Mutating a minibinder against a YD repeat-containing protein

The target is a YD repeat-containing protein from Antricoccus suffuscus.

Target sequence: MRTADTDATYYRTAATMAYPCGRLLRVTDDGTLAVYDQQQWRALGRAADVPDGAHAITAREASERVGQNA

Starting binder: SLEELKELVKSLYQHASTMLKEEMIKQFKKLAELAKGSKRIKKAVEKELEKIEKASEKEMERIRKSSKKFSKKVLKAVEKLMN

Co-folded model of the target and the binder:
Amino acid sequence: MRTADTDATYYRTAATMAYPCGRLLRVTDDGTLAVYDQQQWRALGRAADVPDGAHAITAREASERVGQNA
Amino acid sequence: SLEELKELVKSLYQHASTMLKEEMIKQFKKLAELAKGSKRIKKAVEKELEKIEKASEKEMERIRKSSKKFSKKVLKAVEKLMN
């Protein structure tokens, strides 16, 4: 059995013209902000860059969204 | 159209901090095309696009912040034109 949960915070950004369904974001416990793009988490830098319009979602909701896009 | 310009720049303002370099380049090229009706706005967009194109990956964190501020300024300018 692996280490139980990755300690991460997930966000969903606002729906807009360029991103009609918003974007899925992750901040891991090392402070790295990543965006989910083309079935891959792409690192962007520090967590301070989470957009103001983003809202936190549960890890379960984030996992479901990743699985639906698999 | 001016509506499309407004909606795109609003989207860029809200999402700049989440964008990959290649995504920013693509979207700012679209912004420049939509800004054809305003010489001043188009020139400003092209100047920002050049900064993005020349940026290294380690500079991208600061570029995302700069482009967010830039997008807010353009949004205000577009809203004035529409009113």
């Amino acid at each position: 059995m692996r280490t139980a949960d990755t300690d991460a915070t997930y966000y969903r950004t606002a729906a807009t013209m360029a991103y009609p369904c918003g974007r899925l974001l992750r901040v891991t416990d090392d402070g790295t902000l990543a965006v989910y793009d083309q079935q891959q988490w792409r690192a962007l830098g520090r967590a301070a860059d989470v957009p103001d319009g983003a809202h936190a979602i549960t890890a379960r909701e984030a996992s479901e969204r990743v699985g639906q896009n698999a | 159209s001016l509506e499309e310009l407004k909606e795109l720049v609003k989207s860029l303002y809200q999402h700049a901090s989440t964008m990959l370099k290649e995504e920013m380049i693509k979207q700012f090229k679209k912004l420049a095309e939509l800004a054809k009706g305003s010489k001043r706005i188009k020139k400003a967009v092209e100047k920002e696009l050049e900064k993005i194109e020349k940026a290294s990956e380690k500079e991208m964190e600061r570029i995302r912040k700069s482009s967010k501020k830039f997008s807010k300024k353009v949004l205000k300018a577009v809203e004035k034109l529409m009113n």

All structures and effects on binding here are computed predictions, not measurements.

R64W in helix 4, applied to the starting binder, yields a much looser predicted binder. The arginine hydrogen-bonds to the backbone of target L44, whereas the tryptophan variant cannot be placed reliably on the target. A bulky, rigid ring may be unable to replace that flexible donor. The starting design remains the current lead.

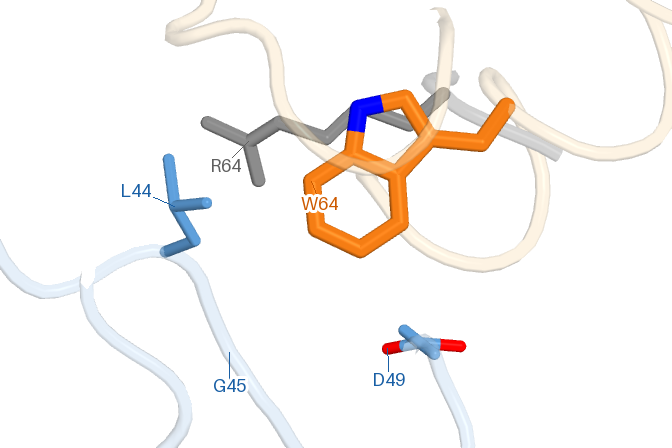
R64W beside target L44, G45 and D49, with the old side chain gray, the new one orange and target residues blue. Only one of the repeated predictions is pictured each time, with dashes for its possible hydrogen bonds; some don't hold up in repeat predictions, and the text doesn't count them.

In terms of binding, L8F in helix 1 is predicted to make the binder superior to the current lead. Leucine only grazes target M17 and A18, while phenylalanine rests against both, probably because its larger ring reaches this hydrophobic patch. L8F is carried forward.

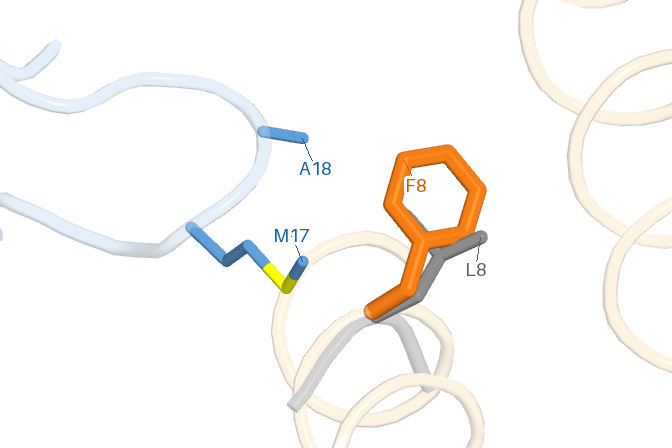
L8F beside target M17 and A18.

What E61D in helix 4 does, basically, is leave predicted binding about where it was. Glutamate lies against target G45 and hydrogen-bonds to the backbone of target R46, while the shorter aspartate just brushes target A47. Those glutamate contacts seem to be worth little. The mutation is not kept.

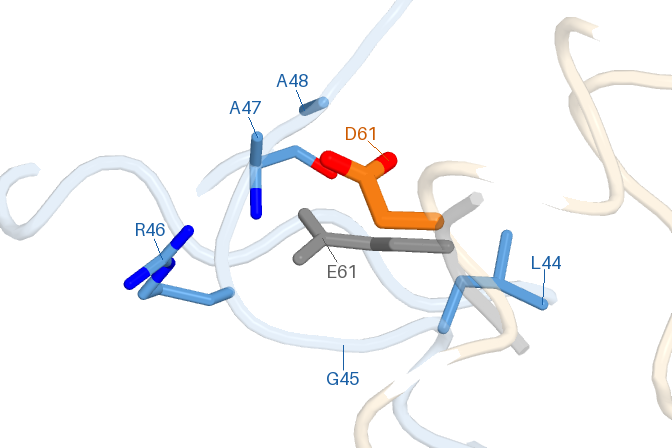
E61D beside target G45, R46 and A47.

With T18I in the loop after helix 1 and Q27N in helix 2, interaction with the target is expected to be favoured. Residue 18 loses its backbone hydrogen bond to target R23, but its packing extends from target L25 and P51 to R23 and L44, a largely greasy site that should suit isoleucine. Binder N27 hydrogen-bonds to target Y19, which glutamine hardly reached. Either could explain the gain, which comes even though binder H15 loses some contacts. Both are kept.

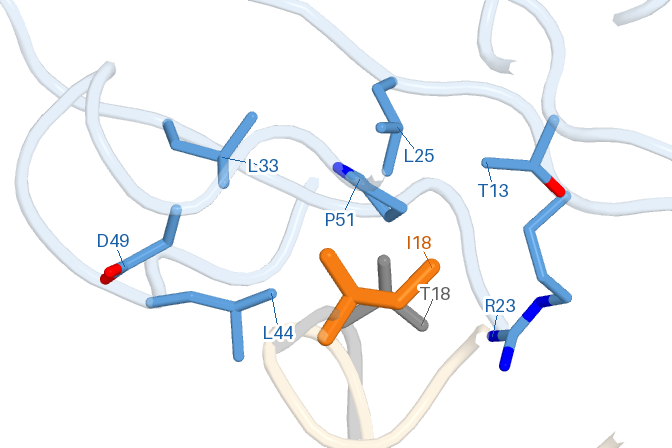
T18I among target R23, L25, L44 and P51.

Versus the current lead, the variant with F8G in helix 1 and L20I in the loop is predicted to be far weaker. It has no dependable bound structure. Glycine removes the ring covering target M17 and A18 and may loosen the helix, while isoleucine reshapes a side chain that sat against target V35, D37 and R42. Both are dropped.

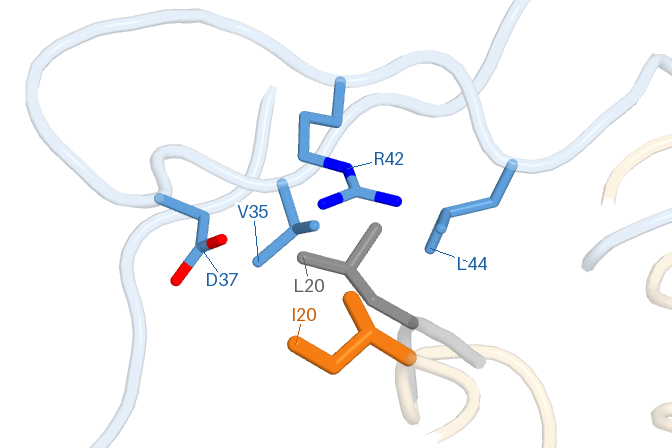
L20I beside target V35, D37, R42 and L44.

For F8R in helix 1 with R64N in helix 4, the computed consequence is that binding worsens sharply. The binding mode is uncertain, so the new contacts are unknown. Binder R64 only grazes target L44 at this stage, so I suspect the charge replacing the ring on target M17 and A18, but the pair cannot settle that. Neither is kept.

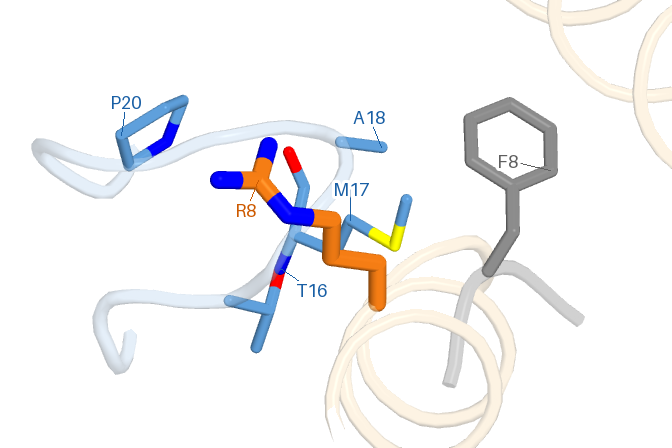
F8R laid onto the earlier design's pose, beside target M17 and A18.

L20M in the loop and E23I in helix 2, applied together, yield a much looser predicted binder, with no trustworthy placement. Isoleucine cannot reproduce the glutamate's salt bridge to target R23, and flexible methionine may fit target V35, D37 and R42 less well than leucine. The current lead stands.

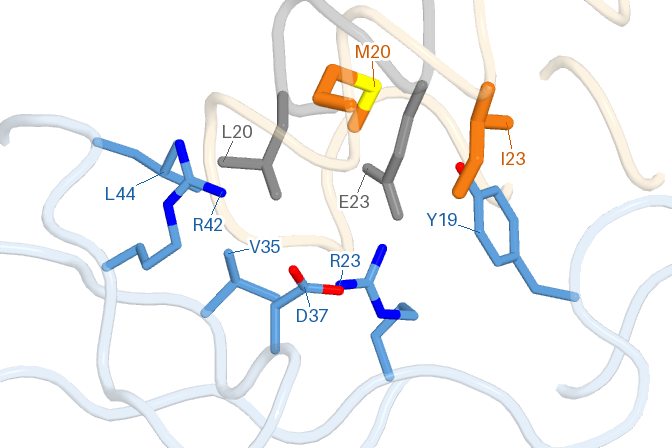
E23I and L20M laid onto the earlier design's pose, near target Y19, R23, V35 and R42.

As for binding, E7P in helix 1 with R64L in helix 4 is expected to make the binder far inferior. Proline makes more contact with target M17 than glutamate did, but it tends to disrupt helices. Leucine gives up the arginine's light touch on target L44, and binder S17 stops resting against target D49. Either mutation may be responsible, and both are discarded.

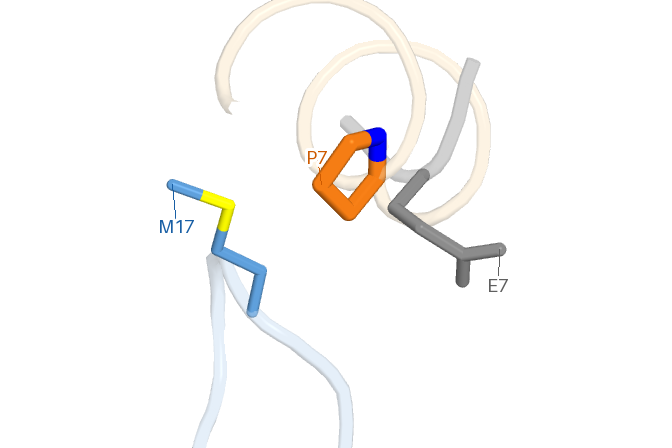
E7P beside target M17.

What L20S does in the loop is reduce predicted binding greatly. Leucine covers target V35, D37 and R42, whereas serine scarcely reaches R42. That target arginine also switches its salt bridge from binder E22 to E23 and ends up near the like-charged binder R64. Hydrophobic bulk appears to organize this region, so L20 stays.

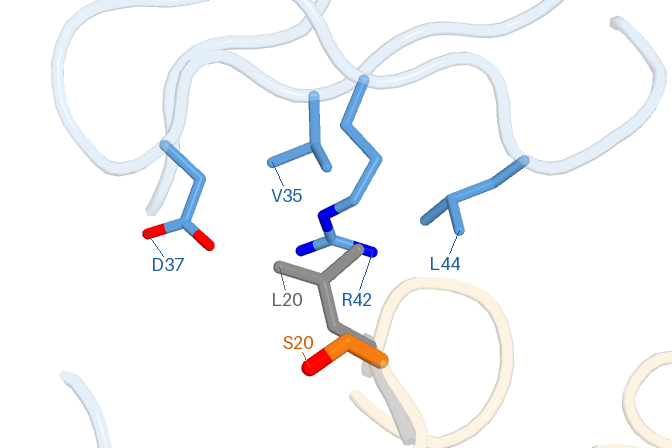
L20S beside target V35, D37, R42 and L44.

Under E22Q in helix 2, the modelled interaction is strongly disfavoured. Glutamate forms a salt bridge with target R42, while the similarly sized but neutral glutamine finds no lasting partner. Binder S11 also loses contacts with target T16, M17 and A18. The charge seems valuable despite the nearby acidic target D37, and E22 stays.

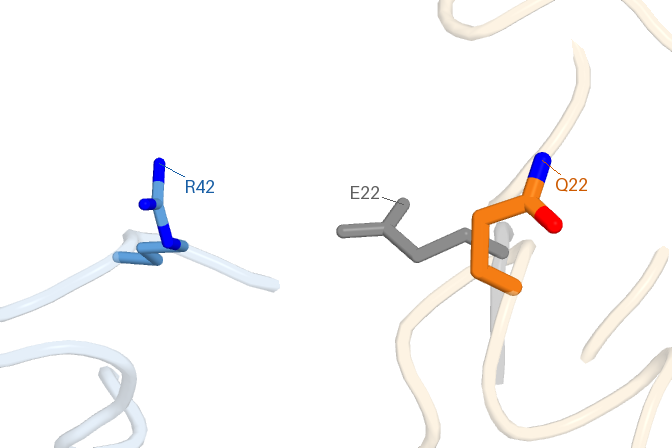
E22Q beside target R42.

Against the current lead, the variant with M19L in the loop and E23D in helix 2 is computed to be much the weaker binder. Leucine settles against target Y19, which methionine only skimmed. Aspartate hydrogen-bonds to that tyrosine but loses the salt bridge to target R23, and binder S11 loses its hydrogen bond to target T16. The losses plausibly outweigh the gains, and the pair is dropped.

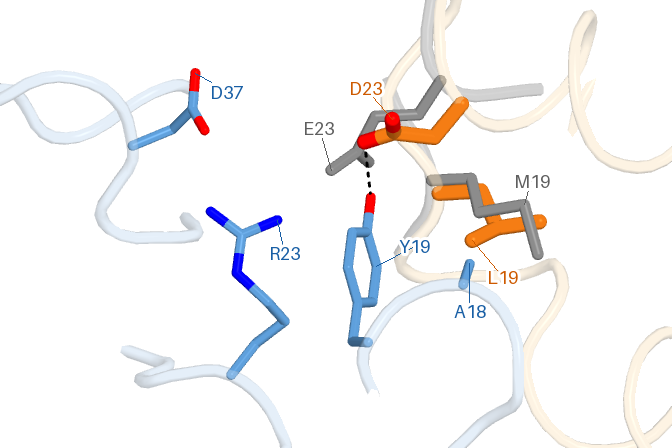
E23D and M19L near target Y19, R23 and D37.

With N27S in helix 2 and K65N in helix 4, the predicted result is that binding worsens greatly. Serine, perhaps too short, loses the hydrogen bond to target Y19, and binder E23 stops leaning on that ring. Position 65 gives up only a faint contact with target D49, though losing a positive charge there could also matter. Neither is kept.

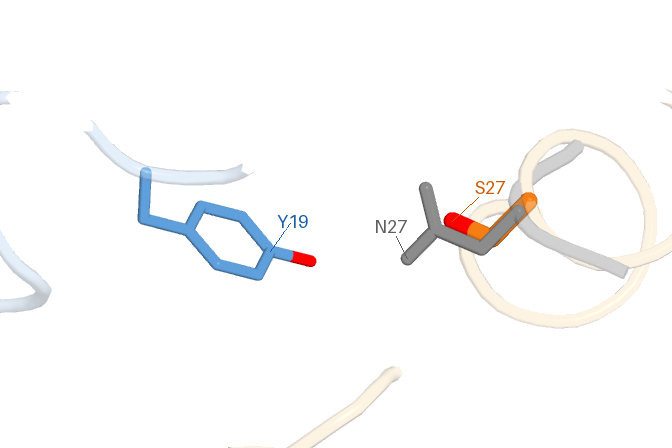
N27S beside target Y19.

E61R in helix 4 yields a tighter predicted binder. In the current lead, the glutamate sits near the equally negative target D49. Arginine forms a salt bridge with it and lies against target R46, while binder L20 gains contact with target L44. Turning repulsion into attraction is the likely benefit, which also fits the lack of gain from aspartate. E61R is carried forward.

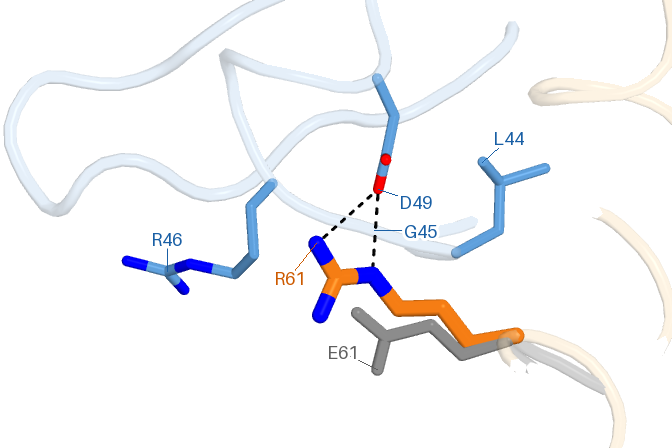
E61R beside target R46 and D49.

In binding terms, E4K in helix 1 with N27H in helix 2 is predicted to make the binder inferior. Lysine loses a marginal contact with target M17, and histidine trades the hydrogen bond to target Y19 for a glancing touch on target A18. As with serine, losing that bond is a reasonable suspect, though neither variant isolates it. Both mutations are dropped.

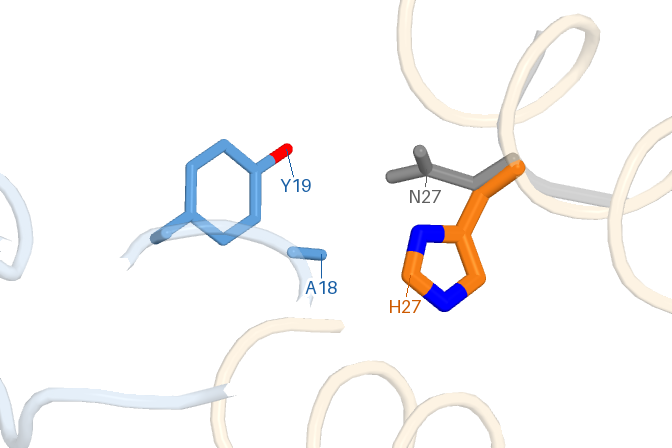
N27H beside target A18 and Y19.

What E4N in helix 1 and E23D in helix 2 do together is boost predicted binding. Asparagine sits against target M17, which glutamate hardly met. Aspartate this time retains the salt bridge to target R23, still near target D37. Comparison with the M19L pairing suggests that keeping the bridge matters more than the acid's length, although the background also differs. Both join the current lead.

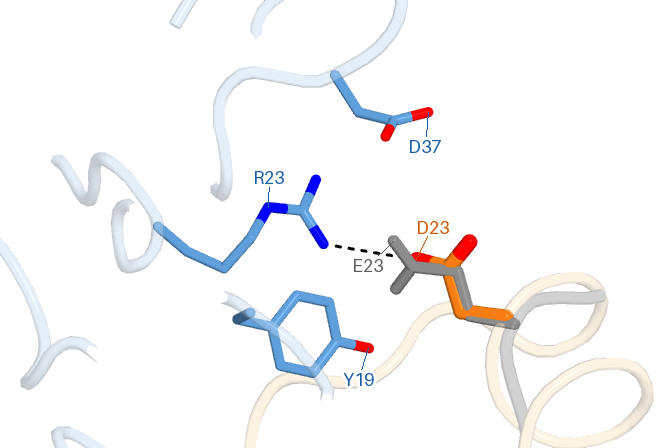
E23D beside target Y19, R23 and D37.

With L20F in the loop and E22D in helix 2, the interaction is expected to be disfavoured. Phenylalanine meets the same target residues as leucine, but aspartate loses the salt bridge to target R42, echoing E22Q. Binder I18 and R64 also lose contacts with target L44, so crowding by the ring may contribute. Neither is kept.

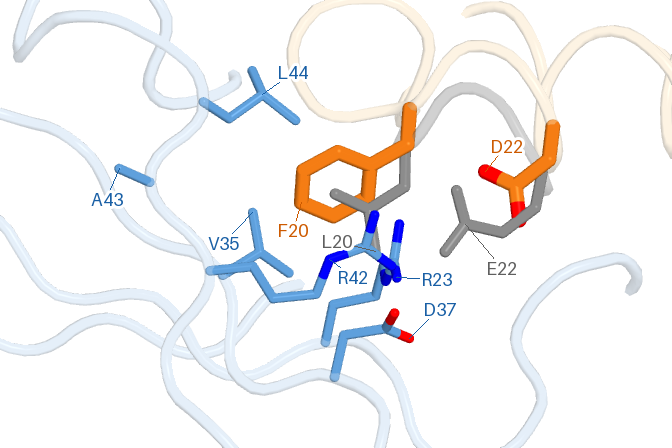
L20F and E22D near target V35, D37, R42 and L44.

Versus the current lead, the variant with H15N in helix 1 and S17A in the loop is predicted to be far weaker. Histidine hydrogen-bonds to target T13 and nestles among target T13, T16 and Y19; asparagine bonds to T16 instead and packs only against Y19. Alanine still touches target D49 but lacks the hydroxyl that bonded to its backbone. Both losses may count, and the pair is discarded.

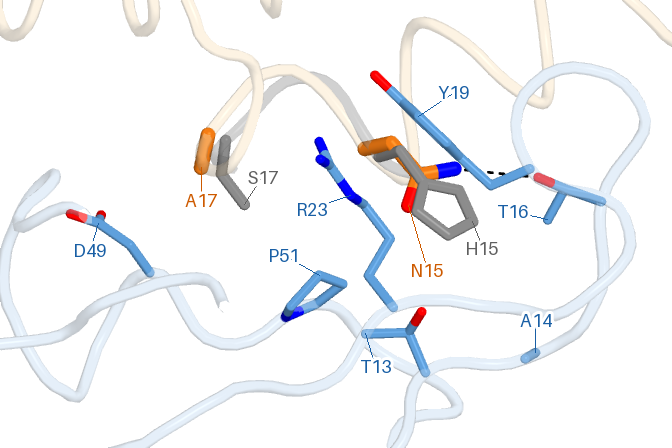
H15N and S17A near target T13, T16, Y19 and D49.

For L81E in helix 4, the computed consequence is that binding roughly holds. Neither side chain makes lasting contact with the target, which presumably explains the indifference. The current lead is unchanged.

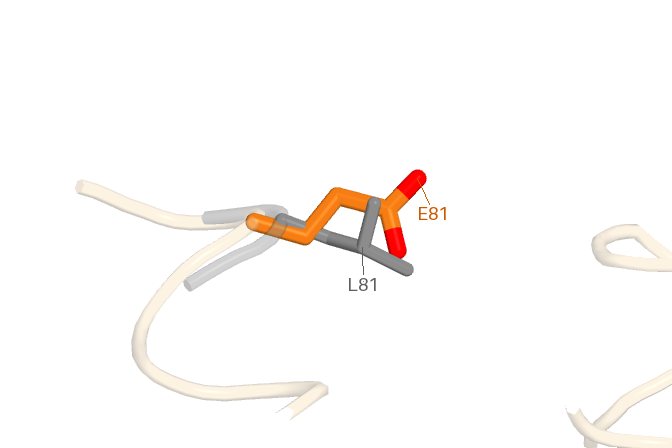
L81E, with no target residue close enough to be drawn.

The best design overall carries E4N, L8F, T18I, E23D, Q27N and E61R. It is predicted to bind far better than the start, with a confidently modelled interface.

Final binder: SLENLKEFVKSLYQHASIMLKEDMIKNFKKLAELAKGSKRIKKAVEKELEKIEKASEKEMRRIRKSSKKFSKKVLKAVEKLMN

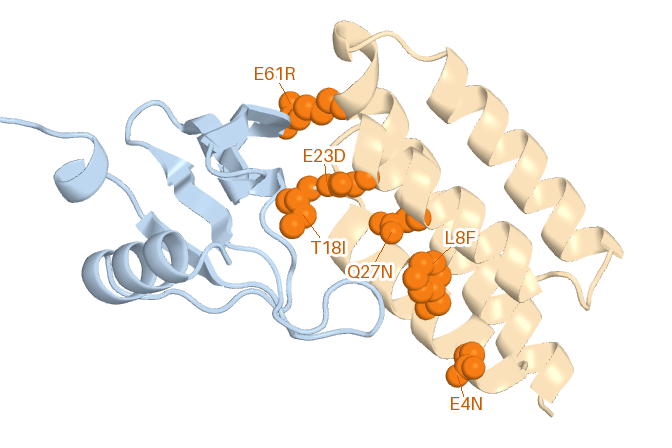
The whole final complex, with the target pale blue, the binder pale orange and side chains that differ from the start as orange spheres.

The predictions favour a binder that covers the target's hydrophobic patches: an aromatic ring at binder position 8 against target M17 and A18, and leucine at 20 against target V35, D37, R42 and L44. Isoleucine at 18 by target L25, L44 and P51, asparagine at 27 bonding to target Y19, and asparagine at 4 on target M17 also look useful, though each arrived with another mutation.

They also favour complementary charges, with glutamate at binder position 22 for target R42, an acid at 23 that reaches target R23, and arginine at 61 for target D49. Binder S11, H15, S17 and R64 supply hydrogen bonds to target T16, T13, D49 and L44, respectively. The changes to avoid, on these predictions, are shrinking the hydrophobic anchors or making them polar, breaking the salt bridges, removing those hydrogen bonds, and probably putting glycine or proline into helix 1.